Student: The target is an endonuclease domain-containing protein from Microbacteriaceae, and the binder is a nanobody. Residues are counted straight along each chain.
Target sequence: MPGAGLAVRFQQVVAGHRVDALIGERLVVQLDGFAFHSTAADRTRDAAHDRELVARGYTVLRFTYSEVLHRWDVVERSIARAIAQGAHLAR
Starting nanobody: DVQLQESGGGLVQAGGSLRLSCAASGSISSLLSVGWWRQAPGKEREFVARIFLGRLIKLADSVKGRFTISIDSAENTLALQMNRLKPEDTAVYYCFATQLGRYWGQGTQVTVSS

Predicted starting complex, target first:
């Protein structure tokens, strides 16, 4: 089944939390919120959600809005590296 | 592998509009990143526009306000609407996608005459 482990699903609910993207079965990609001025509470909540996903066996990559806009090289390389290591595959 | 095929290029007068389309062999809405690059004669390939994760759009500064990038999920195509075209927009336009690797279309020529 070509591409089955490469499916990208957006805005999925995973473990009770909406994630920005799920790649394959286990690779979650999260983008920080919409503003440069996220609060400490926002960051704490995001970190807790990420830890819960990791505890359930997901790999989580989180990027800041600034990285997506200004450091696309970092974003692209990080996702590609995770996929090359099989982070999107089951088990 | 993702196969990409561009269409919609051609000759247009300065100030005119043109719409490029890119068809994909797989579901285009499930790709990490899809977009457009262009290469003018004697120049290096340059970024034009990208959609990341199906929702985050980046446009090159030189085309902001004139070009619009979109995905048509029903037709499974990526589009580039180009308005207020200038002679300096003359180039071969390439569709690209990112997933495990980078995938490129064959290119479609856009020529803007003054």
């Amino acid at each position: 089944m070509p591409g089955a482990g490469l499916a990208v699903r957006f805005q999925q609910v995973v473990a009770g939390h909406r994630v920005d993207a799920l790649i394959g079965e286990r690779l979650v990609v999260q983008l920080d919120g919409f503003a440069f001025h996220s609060t400490a509470a926002d960051r704490t909540r995001d970190a807790a959600h990420d830890r819960e996903l990791v505890a359930r066996g997901y790999t989580v990559l989180r990027f800041t809005y600034s990285e997506v806009l200004h450091r696309w090289d970092v974003v692209e390389r990080s996702i590609a590296r995770a996929i090359a290591q099989g982070a999107h595959l089951a088990r | 592998d993702v196969q990409l095929q561009e269409s919609g290029g051609g000759l247009v007068q300065a100030g005119g509009s043109l719409r490029l389309s890119c068809a994909a062999s797989g579901s285009i809405s499930s790709l990490l990143s899809v977009g457009w690059w262009r290469q003018a004669p004697g120049k290096e390939r340059e970024f034009v526009a990208r959609i990341f994760l199906g929702r985050l759009i980046k446009l090159a500064d030189s085309v902001k306000g004139r070009f619009t990038i979109s995905i048509d999920s029903a037709e499974n195509t990526l589009a580039l609407q180009m308005n207020r075209l200038k002679p300096e927009d003359t180039a071969v336009y390439y569709c690209f996608a990112t997933q495990l690797g980078r995938y490129w279309g064959q290119g479609t020529q856009v020529t803007v005459s003054s």
Nothing here comes from the bench: the structures are modelled, and so is every effect on binding. Take R102→L first. R102 is in CDR3 and forms a salt bridge with the target's E76. What does this substitution do to the binder's affinity for the target?

Tutor: Lowers it, according to the prediction. The model can't place L102 reliably, so it offers no dependable new contact. Leucine carries no charge and cannot pair with the acidic E76, which is probably the main loss. The starting nanobody remains the working design.

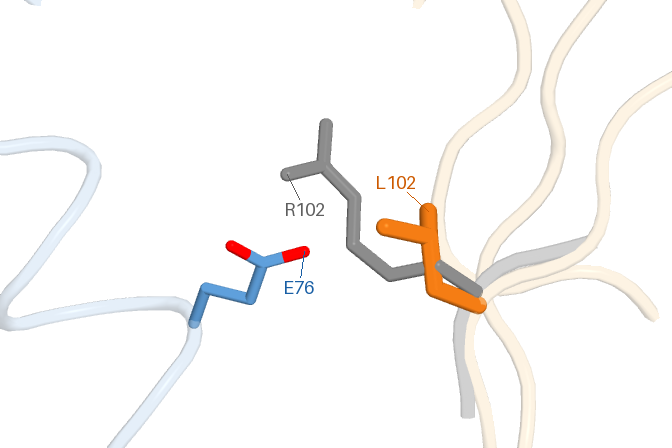
R102→L laid onto the earlier design's pose, near target residue E76, with the old side chain gray, the new one orange and the target blue. Only one of the repeated predictions is pictured each time, with dashes for its possible hydrogen bonds; the text goes by what most predictions agree on, which may be fewer bonds.

Student: The next mutant carries two substitutions, L53→I in CDR2 and Q99→N in CDR3. L53 rests against the target's F10, A21 and L31. Q99 hydrogen-bonds to the backbone of the target's L6 and also lies against that residue. Would the pair be a step backward for this binder?

Tutor: No, a predicted step forward. I53 keeps all three of the old contacts and adds the target's D20. N99 still touches L6 but loses the hydrogen bond. Nearby, the binder's F52 now reaches the target's L31, and the binder's L56 reaches Y65. Isoleucine is as nonpolar as leucine, so it should suit the same greasy surface, but the two changes came together and the credit can't be divided. Both are carried forward.

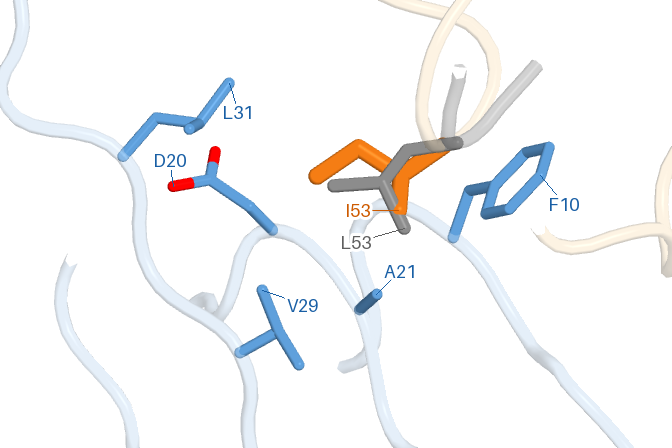
L53→I beside target residues F10, D20, A21, V29 and L31.

Student: Now L56→I, also in CDR2. In the working design, L56 touches the target's L31, Y65, V68 and L69. Tell me if this substitution compromises binding.

Tutor: It doesn't; the model expects stronger binding. I56 stays against L31, Y65 and V68 but gives up L69, and the binder's F52 loses its contact with L31. So the prediction improves while the contact list shrinks, and the contacts don't explain why. What can be said is that the side chain stays nonpolar, in keeping with its surroundings. I56 joins the working design.

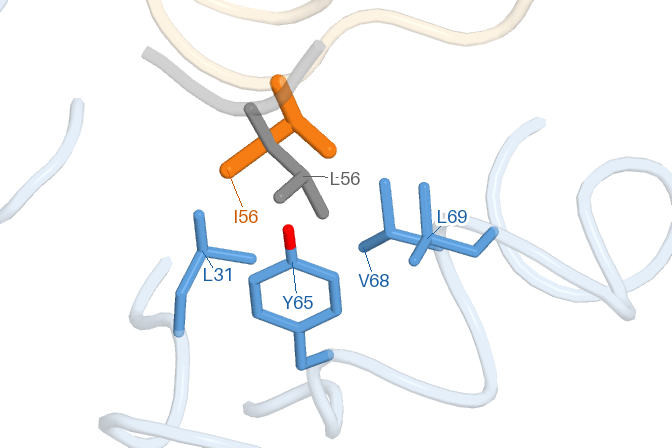
L56→I beside target residues L31, Y65, V68 and L69.

Student: On to CDR3 and L100→G. L100 currently leans on the target's I83. What does removing that side chain do to the binder's affinity for the target?

Tutor: Raises it, by prediction. Glycine has no side chain, and G100 only grazes the target's L6 and I83. A contact is lost and the forecast still improves, so the leucine's touch on I83 was probably worth little. The contacts don't show where the gain comes from. G100 is kept in the working design.

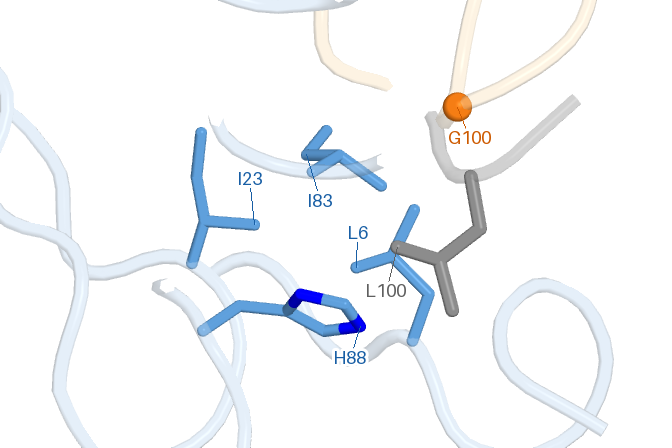
L100→G near target residues L6, I23, I83 and H88.

Student: Back to position 53 in CDR2, with I53→H. I53 sits against the target's F10 and L31. Would histidine be a step backward for this binder?

Tutor: Yes, predicted binding worsens, and by a lot. Yet H53 looks busy: it touches F10, D20 and L31, and it hydrogen-bonds to the backbone of D20. The likely reason is that a polar ring is a poor match for a mostly greasy spot, and one hydrogen bond doesn't repay the mismatch. I53 stays.

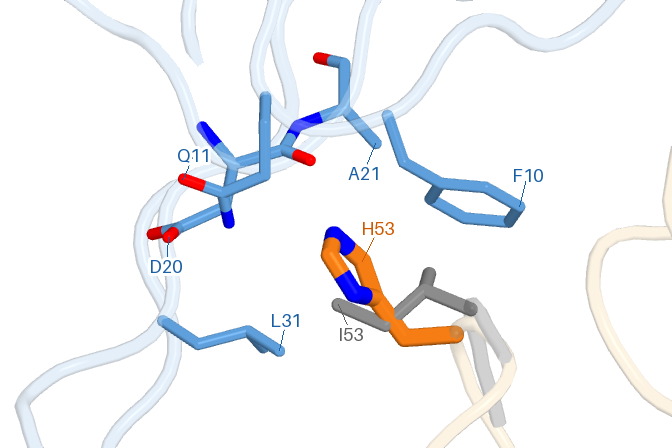
I53→H beside target residues F10, Q11, D20, A21 and L31.

Student: The next mutant pairs L31→I in CDR1 with G54→H in CDR2. Both old residues only skim the target's F10. Tell me if the pair compromises binding.

Tutor: No, predicted binding is intact. I31 skims F10 just as L31 did, while H54 settles against F10 properly. The binder's I56 also picks up the target's L69. These extra contacts bring no visible benefit, perhaps because they lie at the margin of the interface. With no gain, the working design is unchanged.

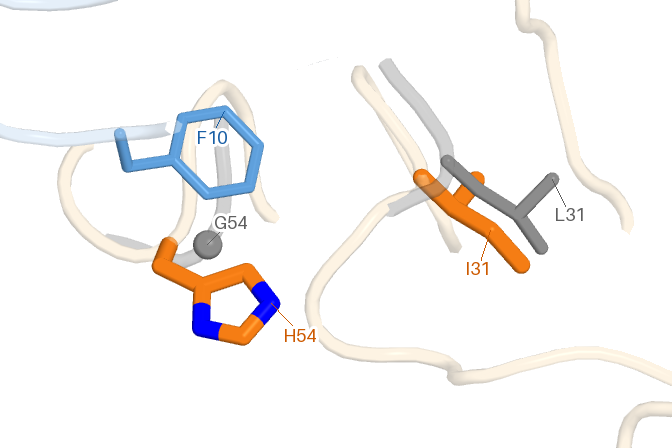
L31→I and G54→H near target residue F10.

Student: Another pair, both in CDR2: F52→I and G54→Y. F52 lies against the target's V68, W72, V75 and I79, while G54 just brushes F10. What do they do to the binder's affinity for the target?

Tutor: They lower it sharply in the model. I52 keeps V68 and W72 but loses V75 and I79. Y54 gains contacts with the target's F10 and Q11, including a hydrogen bond to Q11. Elsewhere, the binder's L32 reaches W72, and I56 lets go of L31. Isoleucine is smaller than phenylalanine and not aromatic, so it probably fills this nonpolar site less well. G54→Y isn't tested alone, though, so its share of the damage is unknown. Neither change is kept.

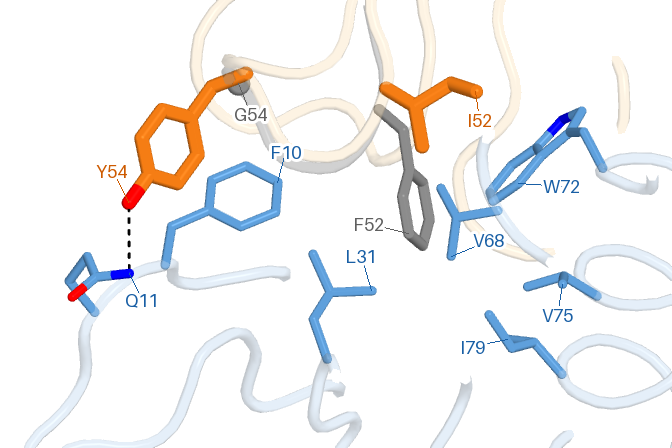
F52→I and G54→Y beside target residues F10, Q11, L31, V68, W72, V75 and I79.

Student: Position 53 again, this time I53→R. The isoleucine touches the target's F10 and L31, and the acidic D20 is close by. Would arginine be a step backward for this binder?

Tutor: Yes, a large one by prediction. R53 does find D20, with both a salt bridge and a hydrogen bond to its backbone, and it still touches F10. But it loses L31, and the binder's F52 loses the target's I79, while I56 gains L69. As with histidine, the likely problem is a polar group where the surface favors a greasy one. The target's D20 also already has a salt-bridge partner in the binder's R55. I53 stays.

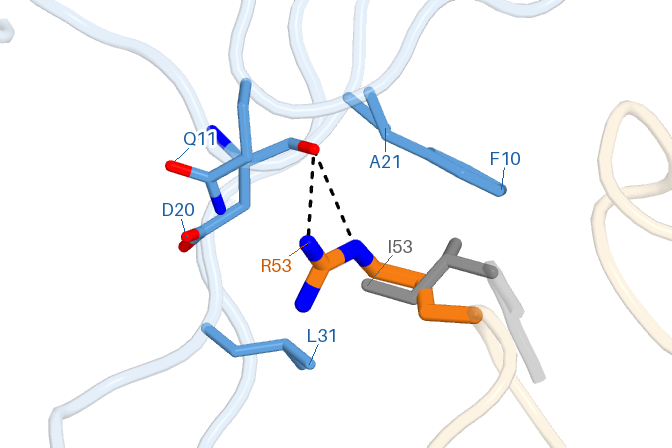
I53→R beside target residues F10, Q11, D20, A21 and L31.

Student: In CDR1, consider S29→R. S29 makes only glancing contact with the target's V8 and F10. Tell me if this substitution compromises binding.

Tutor: No, the model sees binding as intact. R29 has the same glancing contact with V8 and F10. Even a long, charged side chain finds no partner here, which probably explains the flat result. S29 remains.

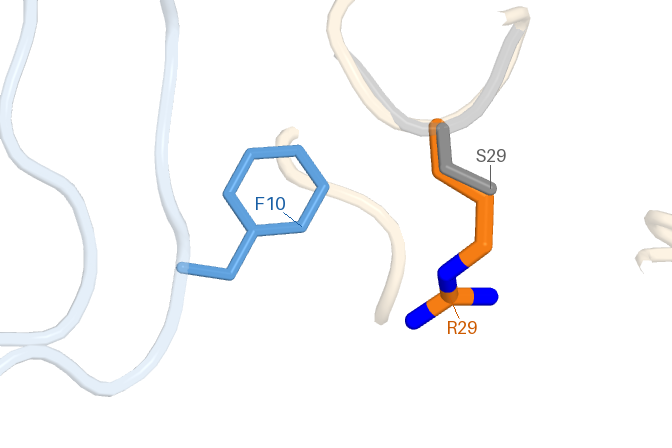
S29→R near target residue F10.

Student: What about F52→D in CDR2? F52 is the residue set against the target's V68, W72, V75 and I79. What does aspartate do to the binder's affinity for the target?

Tutor: Lowers it greatly, by prediction. D52 touches only V68 and W72, and the disturbance spreads. The binder's R55 loses its salt bridge with D20 and touches F10 instead, K58 loses its hydrogen bond to the backbone of L69, and I56 loses L31. The binder's R50 gains a hydrogen bond to that same L69 backbone. A small, charged side chain is likely a bad match for such a nonpolar patch. F52 stays.

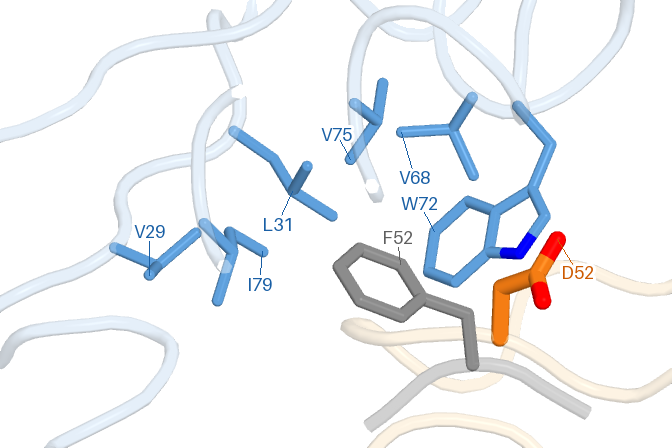
F52→D beside target residues V29, L31, V68, W72, V75 and I79.

Student: Next is S30→M in CDR1, where S30 comes just within reach of the target's V8. Would methionine be a step backward for this binder?

Tutor: No, more like standing still in the prediction. M30 has the same faint contact with V8. The larger nonpolar side chain gains no new neighbor, so there is little reason to expect a change. The working design keeps S30.

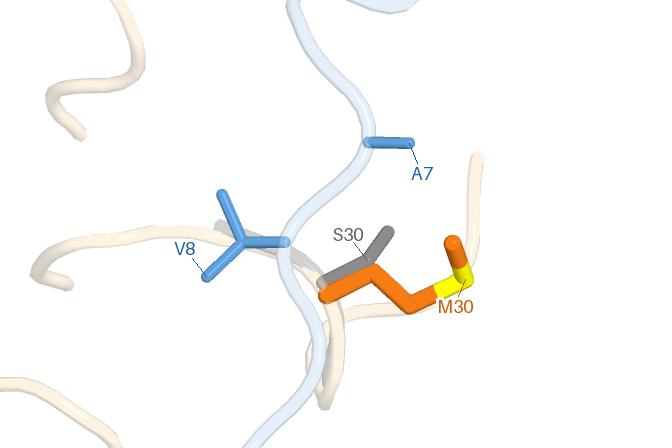
S30→M near target residues A7 and V8.

Student: Return to position 29 with S29→A. The serine only grazes the target's V8 and F10. Tell me if alanine compromises binding.

Tutor: No, predicted binding holds. A29 still grazes F10 but no longer V8. Arginine made no difference here either, so this position probably contributes little. S29 stays.

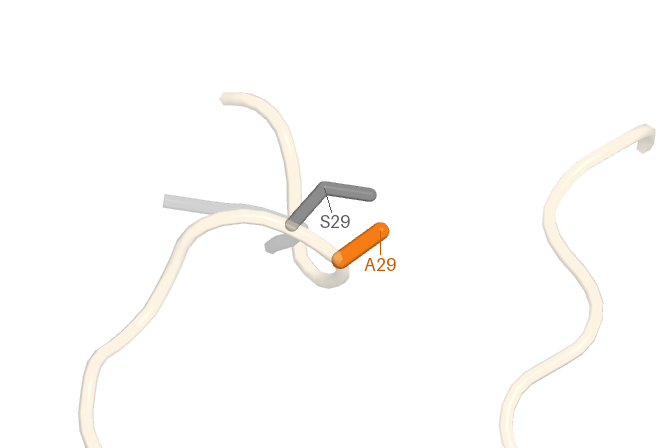
S29→A, with no target residue close enough to be drawn.

Student: Then R50→M in CDR2. R50 lies against the target's W72. What does this substitution do to the binder's affinity for the target?

Tutor: Lowers it, the model predicts, though less drastically than the changes at 52 and 53. M50 still lies against W72, so the contact list looks the same and doesn't account for the drop. Losing arginine's positive charge is one possible cause. R50 stays.

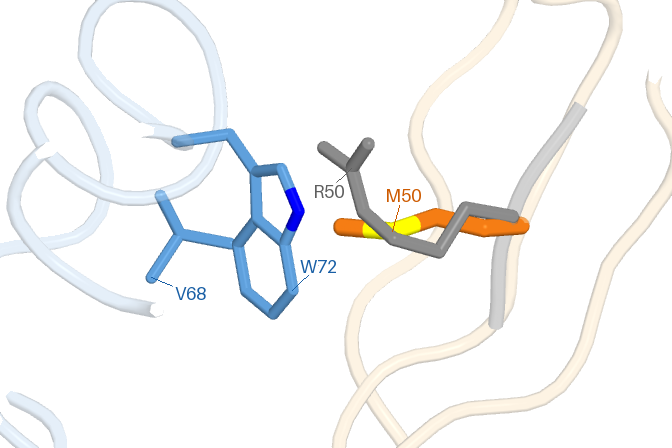
R50→M beside target residues V68 and W72.

Student: At position 31 in CDR1, try L31→V. The leucine barely reaches the target's F10. Would valine be a step backward for this binder?

Tutor: No, the prediction is level. V31 has the same slight contact with F10. Trimming a side chain that does so little at the interface would be expected to cost little. L31 remains.

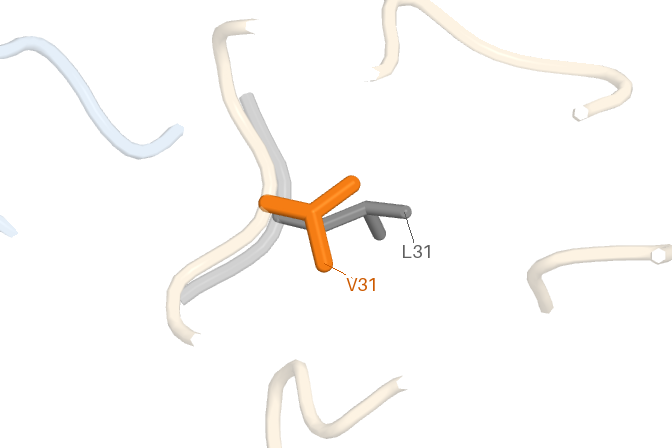
L31→V, with no target residue close enough to be drawn.

Student: In CDR3, N99→S revisits a position changed earlier. In the working design, N99 has only light contact with the target's L6 and V8. Tell me if serine compromises binding.

Tutor: No, binding is predicted to be intact. S99 has the same light contact with L6 and V8. Both side chains are small and polar, and neither seems to be doing much. N99 stays.

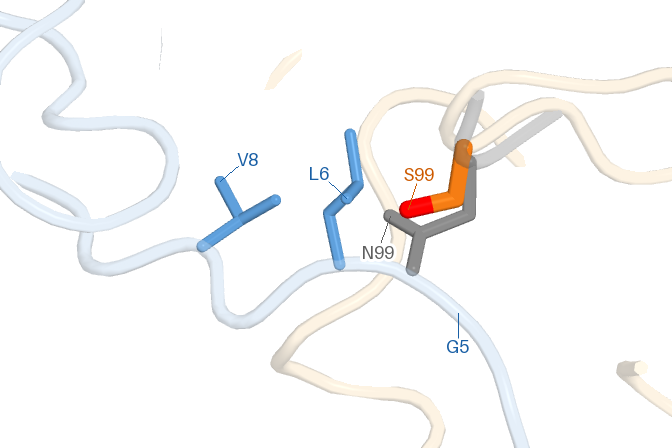
N99→S near target residues G5, L6 and V8.

Student: Now S29→N in CDR1 together with G54→D in CDR2. S29 skims the target's V8 and F10, and G54 skims F10. What does the pair do to the binder's affinity for the target?

Tutor: Lowers it severely, by prediction. The model can't position either new side chain with confidence, so there are no contacts to explain the fall. Arginine and alanine were both tolerated at 29, which turns suspicion toward the negative charge at 54, but neither half of this pair is tested alone. Both changes are dropped.

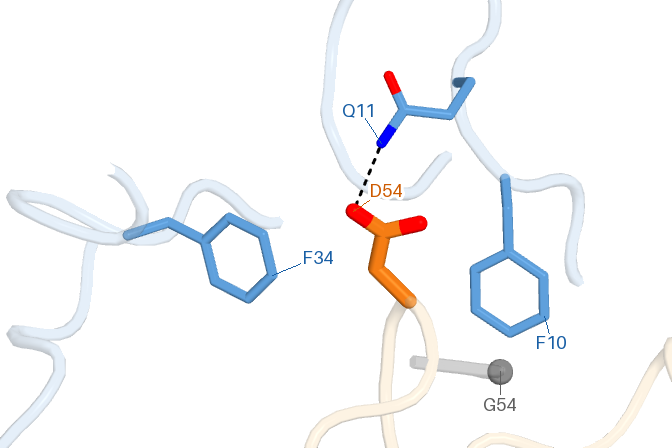
G54→D near target residues F10, Q11 and F34.

Student: One more pair: L32→A in CDR1 and F52→R in CDR2. L32 rests on the target's I23 and I79, and F52 on V68, W72, V75 and I79. Would this be a step backward for this binder?

Tutor: Yes, far backward in the model's estimate. Neither new side chain can be placed reliably. Together they remove two greasy side chains from a nonpolar surface and add a charge, which is likely costly. How much of the loss belongs to L32→A can't be told. The working design is unchanged.

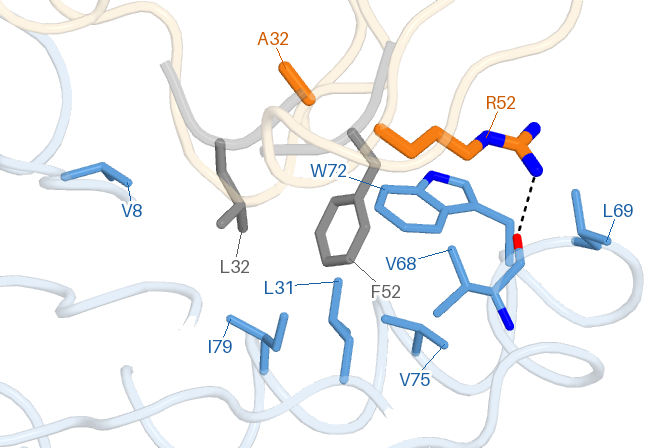
L32→A and F52→R beside target residues V8, L31, V68, L69, W72, V75 and I79.

Student: So which design comes out best?

Tutor: The one carrying L53→I, Q99→N, L56→I and L100→G. It is predicted to bind far better than the starting nanobody, though the model is only moderately confident in its interface.
Final nanobody: DVQLQESGGGLVQAGGSLRLSCAASGSISSLLSVGWWRQAPGKEREFVARIFIGRIIKLADSVKGRFTISIDSAENTLALQMNRLKPEDTAVYYCFATNGGRYWGQGTQVTVSS

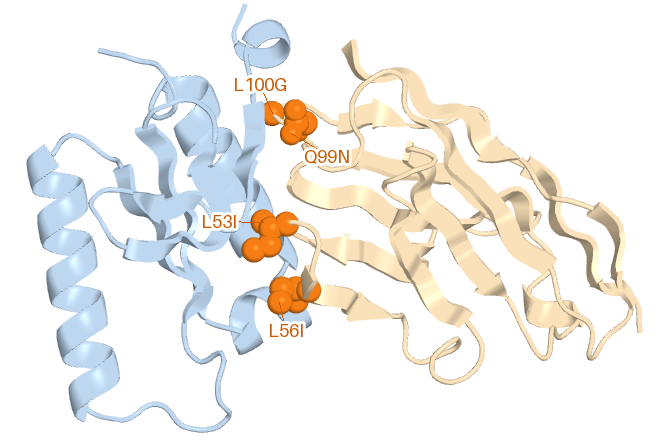
The whole final complex, with the target pale blue, the binder pale orange and the side chains that differ from the start shown as orange spheres.

Student: What does this target want from a binder?

Tutor: The predictions favor a greasy core with charges around it. At 52, keep phenylalanine against the target's V68, W72, V75 and I79; every mutant that replaces it does far worse, though only aspartate is tested alone. At 53, use a nonpolar side chain against F10 and L31. Isoleucine serves well, while histidine and arginine fail despite their new polar bonds to D20. At 56, isoleucine is favored over leucine. L32 also faces nonpolar residues, I23 and I79, but its own value is never isolated.

Around that core, keep R102 for its salt bridge with the target's E76, and keep R50 beside W72, even though the contacts don't show why it matters. R55, paired with D20, and K58, bonded to the backbone of L69, look useful but are never changed directly.

Positions 29, 30 and 31 tolerate most of what is tried and offer little to gain. At 99, asparagine and serine are predicted to be equivalent, and at 100 glycine is favored over leucine. Be wary of aspartate at 54, where the evidence is suggestive but tangled with a second change. Above all, avoid putting polar or charged groups into the greasy core just to win one more bond: a longer contact list is no promise of tighter predicted binding.